A cysteine, flanked by greasy side chains with an arginine nearby, marked this site on an ECF-subfamily RNA polymerase sigma-70 factor from Clostridia.

Here was the target: MFFVFMAVENEKDRDKATELFNRYYGTMLYIAGGILHEPHLAEDAVSLSFIKILKNLDKFDMNDCTRTRGLIVIIVRNTSIDMLRGLNHNQTIPLEEYMEDTADEPVIDQITIADACEHITQCISKLNKQYADILYLKCAMNYSNDEIQQILGISQNNVKMRLYRARKALKEMLREEEKGYEQAETK

And here was the starting minibinder, 64 residues long: MDEFQKELAKLLKKIYKKFLRNLKEEEDFDLDLFLLLFFDFLTYKRYGKVPDKEKIIEEAEKLA

The two are predicted to dock like this:
């Protein structure tokens, strides 16, 4: 990570890159860690994310902190999901075996709720990208509709309509899985 | 597991049951608050801290 900053030749761009790193590195690592569950993978995701940020420095207005933070949040989340999807595609370590190898005995109630949270998170990641992004901004990062409008650069009416459609799409996906579960449990 | 984590897990179990009922009965349900609370639980389980534990419990109690 740090050596990538030394490749930035323009002093103004280097100062901007340093400020973005100092301001958002902790946030990026936090988000990546929540998705990848592996500290080394999370650091790799942050590094890849910051390379994307450096290639697009002109898109970050340091005077618009809400938009800057929101764009970084989207970049690191999408980078982490892409990395996670690459791991599942290669099938080097299946997700359930990976969890079994590292699992200690948490309280049974915590495991059950954590599994439900993981399932819902996976359903969100399967949605259309625009729906997944806006649900993550709203429900995981707790941004207001005004902040989401500023981050995504869409009208306030479009924010409301996309959130409505995203919520509907998530409910439909969960209904389909619930329906399959009911059929499987037929006596 | 500490007292906050235990209490939040207990409340989330009640909320999850309500959520599954909402899927079948098509009642109004605060999906945004539900997701926020579940992400707060994951955050605390992963990192051991969240901004305002008392507010989180309060909101979970309202939804439960």
């Amino acid at each position: 990570m740090f050596f990538v900053f030394m490749a930035v030749e323009n002093e103004k761009d280097r100062d901007k890159a340093t400020e973005l790193f100092n301001r958002y590195y902790g946030t990026m690592l936090y988000i990546a860690g929540g998705i990848l569950h592996e500290p080394h993978l999370a650091e790799d995701a942050v590094s890849l994310s910051f390379i994307k940020i450096l290639k697009n420095l002109d898109k970050f207005d340091m005077n618009d902190c809400t938009r800057t933070r929101g764009l970084i949040v989207i970049i690191v989340r999408n980078t982490s999901i892409d990395m996670l999807r690459g791991l599942n595609h290669n099938q080097t370590i299946p997700l359930e075996e990976y969890m079994e190898d590292t699992a200690d005995e948490p309280v049974i109630d915590q495991i059950t709720i954590a599994d439900a949270c993981e399932h819902i998170t996976q359903c969100i990641s399967k949605l259309n990208k625009q729906y997944a992004d806006i649900l993550y901004l709203k429900c995981a990062m707790n941004y207001s509709n005004d902040e989401i409008q500023q981050i995504l650069g869409i009208s306030q009416n479009n924010v409301k309509m996309r959130l409505y459609r995203a919520r509907k799409a998530l409910k439909e996906m969960l209904r389909e899985e619930e329906k399959g579960y009911e059929q499987a449990e037929t006596k | 597991m500490d007292e906050f984590q235990k209490e939040l897990a207990k409340l989330l179990k009640k909320i999850y049951k309500k959520f599954l009922r909402n899927l079948k009965e098509e009642e109004d349900f605060d999906l945004d608050l539900f997701l926020l609370l579940f992400f707060d639980f994951l955050t605390y389980k992963r990192y051991g801290k969240v901004p305002d534990k008392e507010k989180i419990i309060e909101e979970a109690e309202k939804l439960a």

Every structure and outcome I'll describe was computed, and none was measured. Each step mutated the binder's best version so far, the incumbent; the partners I name for each binder residue belong to the target.

The first step was L36K, in the binder's second helix, where leucine lay against the target's Cys139 and Asn142. When assessed, this binder was predicted to far outperform the incumbent. Lysine only grazed those residues, while binder Arg46 gained a hydrogen bond to His37. Perhaps a flexible, charged side chain suited this partly polar spot better. L36K was carried forward.

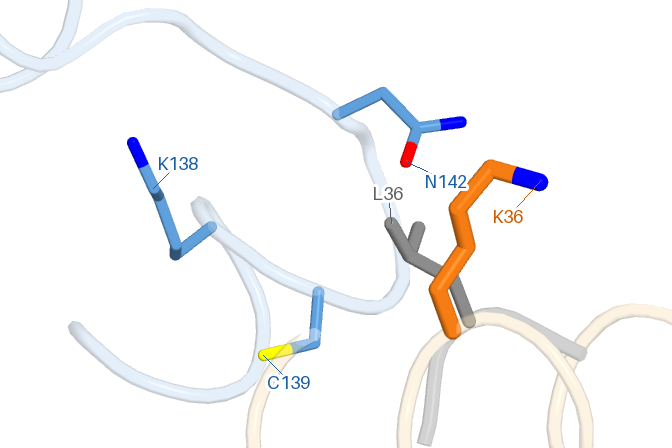
L36K is shown with the old side chain gray, the new one orange, and target Lys138, Cys139 and Asn142 blue. In every panel, a dashed line is a polar contact in that particular model; a bond that most other predictions lack is treated as absent in the text.

Next came F39Y, a turn along, where phenylalanine touched Ile124, Cys139 and Ala140. I'd call it neutral for predicted binding, and the incumbent stayed. Tyrosine met Tyr136, Cys139 and Ala140. Binder Tyr16 gained a hydrogen bond to His119, but binder Lys13 and Arg46 lost polar links, so the changes may have cancelled.

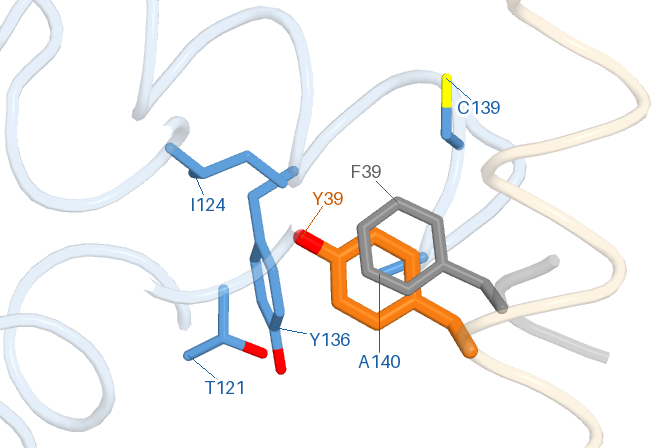
F39Y appears among target Thr121, Ile124, Tyr136, Cys139 and Ala140.

L12I+D32F changed a first-helix leucine resting on Ile113 and a second-helix aspartate that touched Cys139 and formed a salt bridge with Arg167. With both introduced, computed affinity held steady, and neither was kept. Isoleucine still reached Ile113, while phenylalanine lay against Leu135, Cys139, Leu163 and Arg167, plausibly trading charge pairing for nonpolar contact.

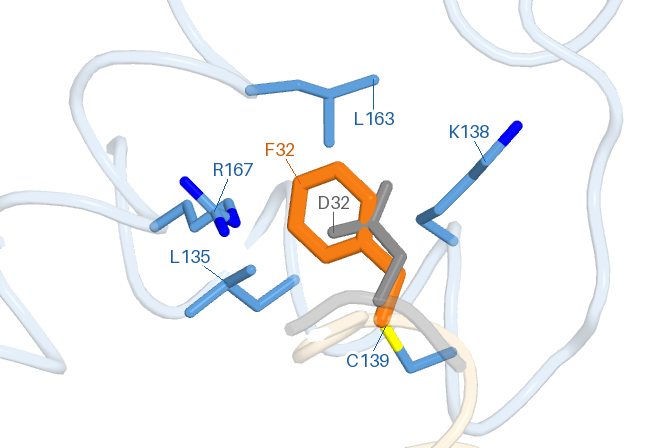
D32F sits beside target Leu135, Cys139, Leu163 and Arg167.

M1N replaced the binder's opening methionine, which leaned on Gln110. Given this mutation, the model expected essentially unaltered binding, so methionine stayed. Asparagine found no lasting partner, suggesting that the original contact mattered little.

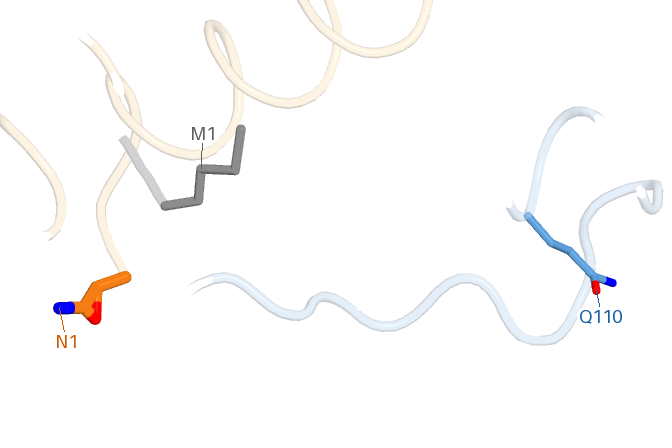
M1N is shown with target Gln110.

M1V+L20N changed that methionine again, along with a first-helix leucine lying against Glu178. On assessment, the binder was predicted to perform like the incumbent, which remained. Valine made no stable contact and asparagine only brushed Glu178, so probably neither original residue contributed much.

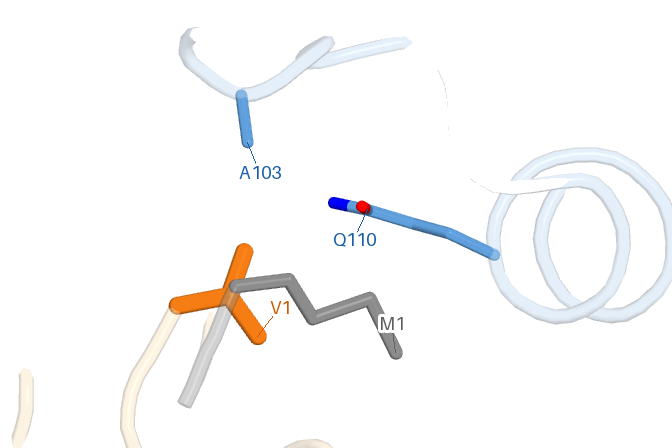
M1V appears with target Ala103 and Gln110.

K13H replaced a first-helix lysine that formed a salt bridge with Asp109. I'd call it a draw for modelled binding, and it was set aside. Histidine settled against Ile113 instead. That bridge had also vanished in earlier neutral steps, so it seemed dispensable.

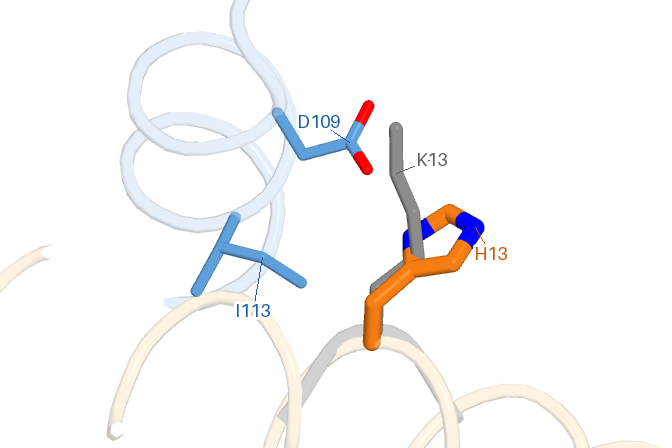
K13H is drawn with target Asp109 and Ile113.

Y47H changed a second-helix tyrosine that rested on Tyr30 and hydrogen-bonded to the backbone of Tyr30 and Gly34. With histidine introduced, predicted affinity stayed level, and tyrosine remained. The smaller ring preserved both the packing and the bond at Tyr30, which may have sufficed.

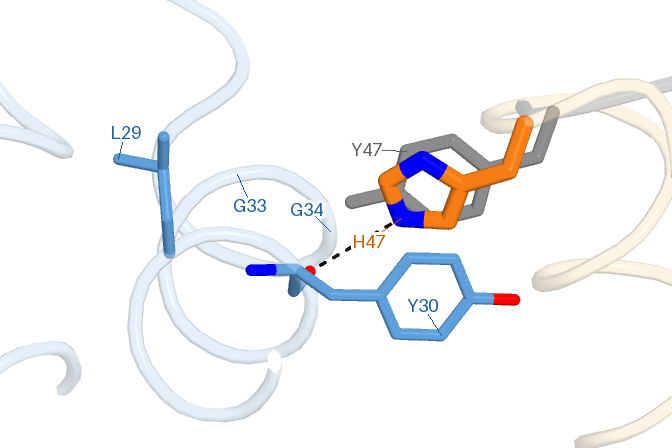
Y47H faces target Leu29, Tyr30, Gly33 and Gly34.

The next step, L20K+F38I, altered the leucine beside Glu178 and a second-helix phenylalanine touching Cys117 and Ile120. Given the pair, the model expected improved binding, and both joined the incumbent. Lysine formed a salt bridge with Glu178, while isoleucine kept the ring's partners. Binder Tyr16, Leu35 and Phe39 also picked up Ile113, Ile124 and Thr121, respectively. Charge pairing, closer seating of the helix, or both could have helped; neither mutation was tested alone.

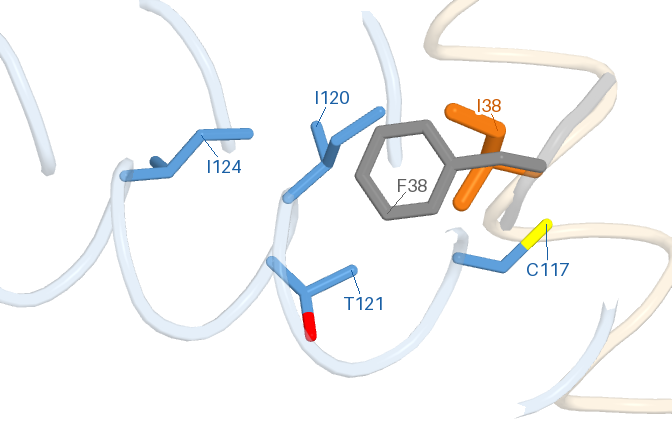
F38I lies among target Cys117, Ile120, Thr121 and Ile124.

F39Y then returned, with phenylalanine now touching Thr121, Ile124, Tyr136, Cys139 and Ala140. Assessed here, the binder was predicted to outperform the incumbent, and replaced it. Tyrosine had the same partners, so the contacts didn't explain the gain. Since this mutation had been neutral before, L20K+F38I may have positioned the ring to accommodate a hydroxyl better.

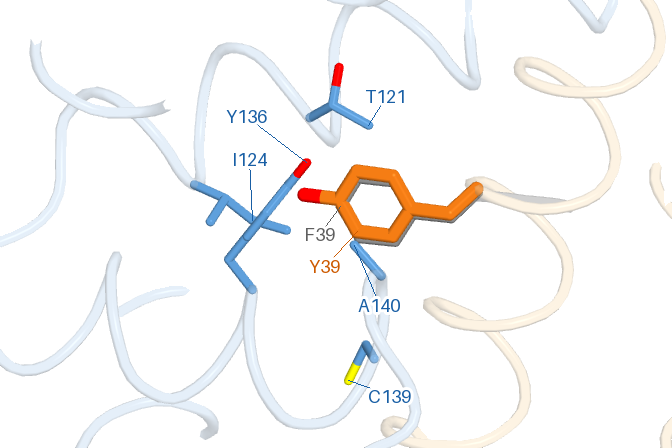
F39Y is seen against target Thr121, Ile124, Tyr136, Cys139 and Ala140.

A9E replaced a first-helix alanine that scarcely reached Ile113. I'd call it neutral for predicted binding, and alanine stayed. Glutamate's longer chain did lie against Ile113, but an acid presumably had little to offer a hydrocarbon partner.

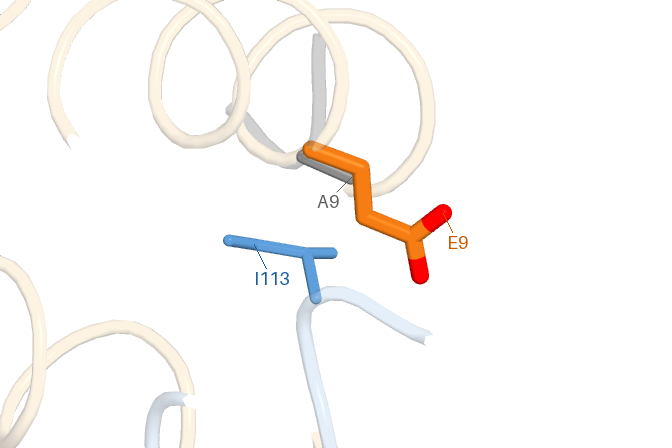
A9E appears beside target Ile113.

D32F came next on its own, again replacing the aspartate that touched Cys139 and paired with Arg167. With it introduced, modelled affinity hardly moved, and the incumbent stood. The ring once more met Leu135, Cys139, Leu163 and Arg167. Arginine offers both a charged tip and a hydrocarbon stem, which may be why either residue served.

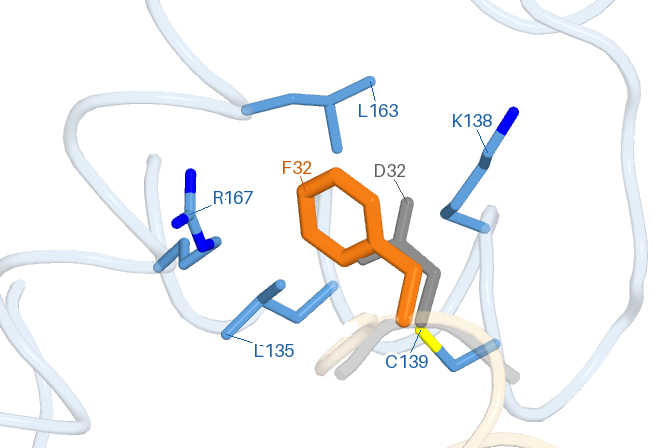
D32F is drawn among target Leu135, Lys138, Cys139, Leu163 and Arg167.

E26D shortened a glutamate in the binder's connecting loop that lay along Arg175 and formed a salt bridge with it. Given this mutation, the model expected much the same binding, so glutamate remained. Aspartate lost the bridge and merely skimmed Lys171. Water competes for exposed charges, which could have made that pairing cheap to lose.

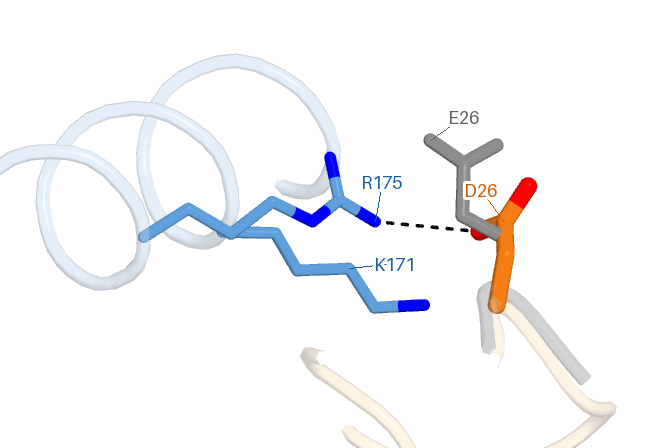
E26D is shown with target Lys171 and Arg175.

F41V changed a second-helix phenylalanine covering Ile113 and Ala114. Once assessed, the binder was predicted to underperform the incumbent and was dropped. Valine touched Cys117 instead. Despite some new contacts elsewhere, binder Tyr16 lost Ile113 and Ile120, and binder Leu23 no longer rested against Arg175. Valine was probably too short to cover the ring's patch.

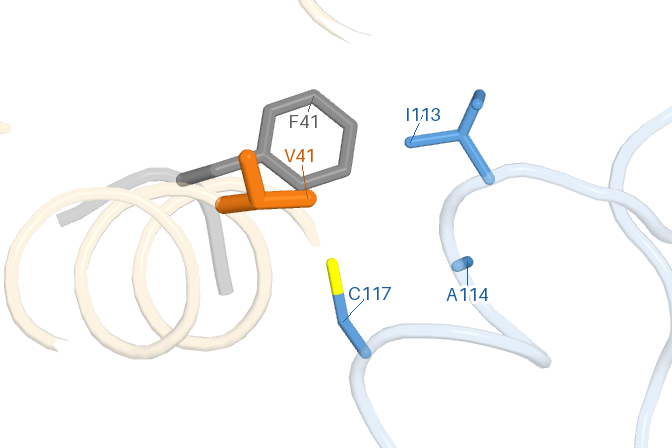
F41V sits near target Ile113, Ala114 and Cys117.

L31K+L42F replaced two second-helix leucines, the former against Arg167 and Lys171, the latter against Cys117 and Glu118. I'd call the pair a loser for predicted binding, and neither was kept. The new lysine sat near the target's positive Lys171, while phenylalanine added Ala114 to leucine's partners. Repulsion seemed a likely cause, but I couldn't separate it from the ring's extra bulk.

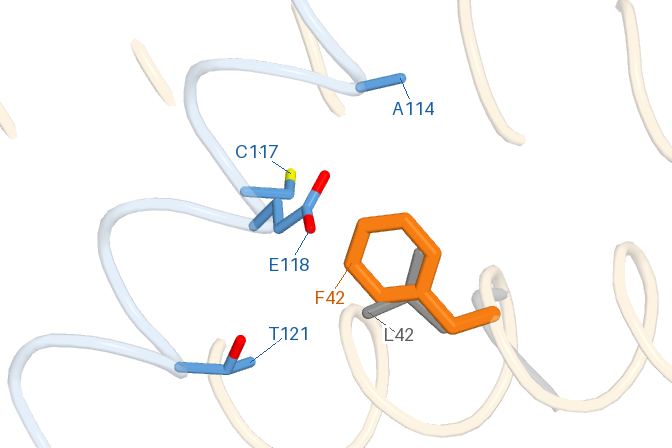
L42F appears among target Ala114, Cys117, Glu118 and Thr121.

L35Q changed a second-helix leucine nestled against Ile124, Cys139 and Leu170. With glutamine introduced, computed affinity held steady, and leucine stayed. Glutamine kept those partners, so similar reach may have made up for its polarity.

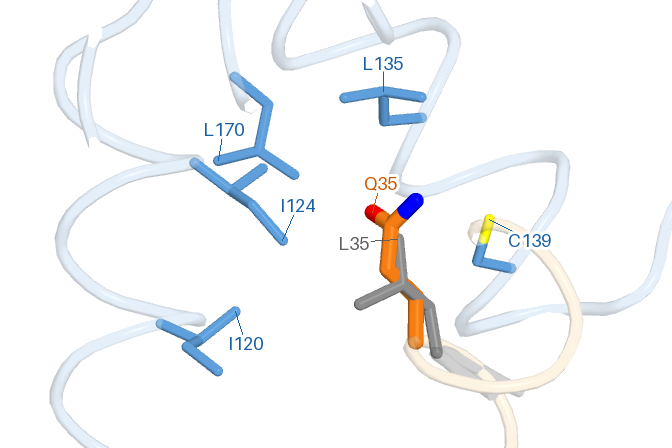
L35Q is seen with target Ile120, Ile124, Leu135, Cys139 and Leu170.

The best design overall carried L20K+L36K+F38I+F39Y. It ranked far above the start in predicted binding, and its interface was modelled with confidence.

Its sequence was: MDEFQKELAKLLKKIYKKFKRNLKEEEDFDLDLFLKLIYDFLTYKRYGKVPDKEKIIEEAEKLA

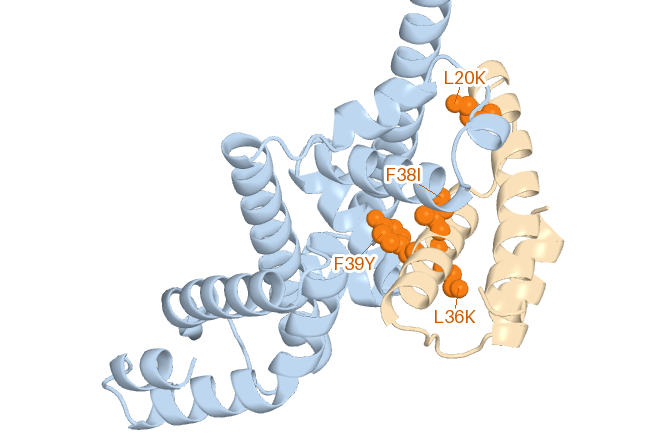
The final complex shows the target in pale blue and the binder in pale orange, with side chains that differ from the start as orange spheres.

So what did this target want from a binder? The predictions favored a largely nonpolar face against the target's helix from Ile113 to Ile124 and around Cys139. Binder Leu12, Tyr16, Phe34, Leu35, Ile38, Tyr39, Phe41 and Leu42 supplied it. Position 41 did better with a large ring than with valine, whereas 35 tolerated glutamine. On the flanks, binder Phe19 and Leu23 covered Leu174, and a hydrogen-bonding ring at 47, tyrosine or histidine, met Tyr30.

The predictions strongly favored lysine over leucine at binder position 36. They also favored lysine at 20, opposite Glu178, together with isoleucine at 38, and tyrosine at 39 once that pair was present. The salt bridges from binder positions 13, 26 and 32 were each replaceable. What the predictions argued against was shrinking the ring at 41 to valine, or combining a positive charge at 31, beside the target's Arg167 and Lys171, with extra bulk at 42.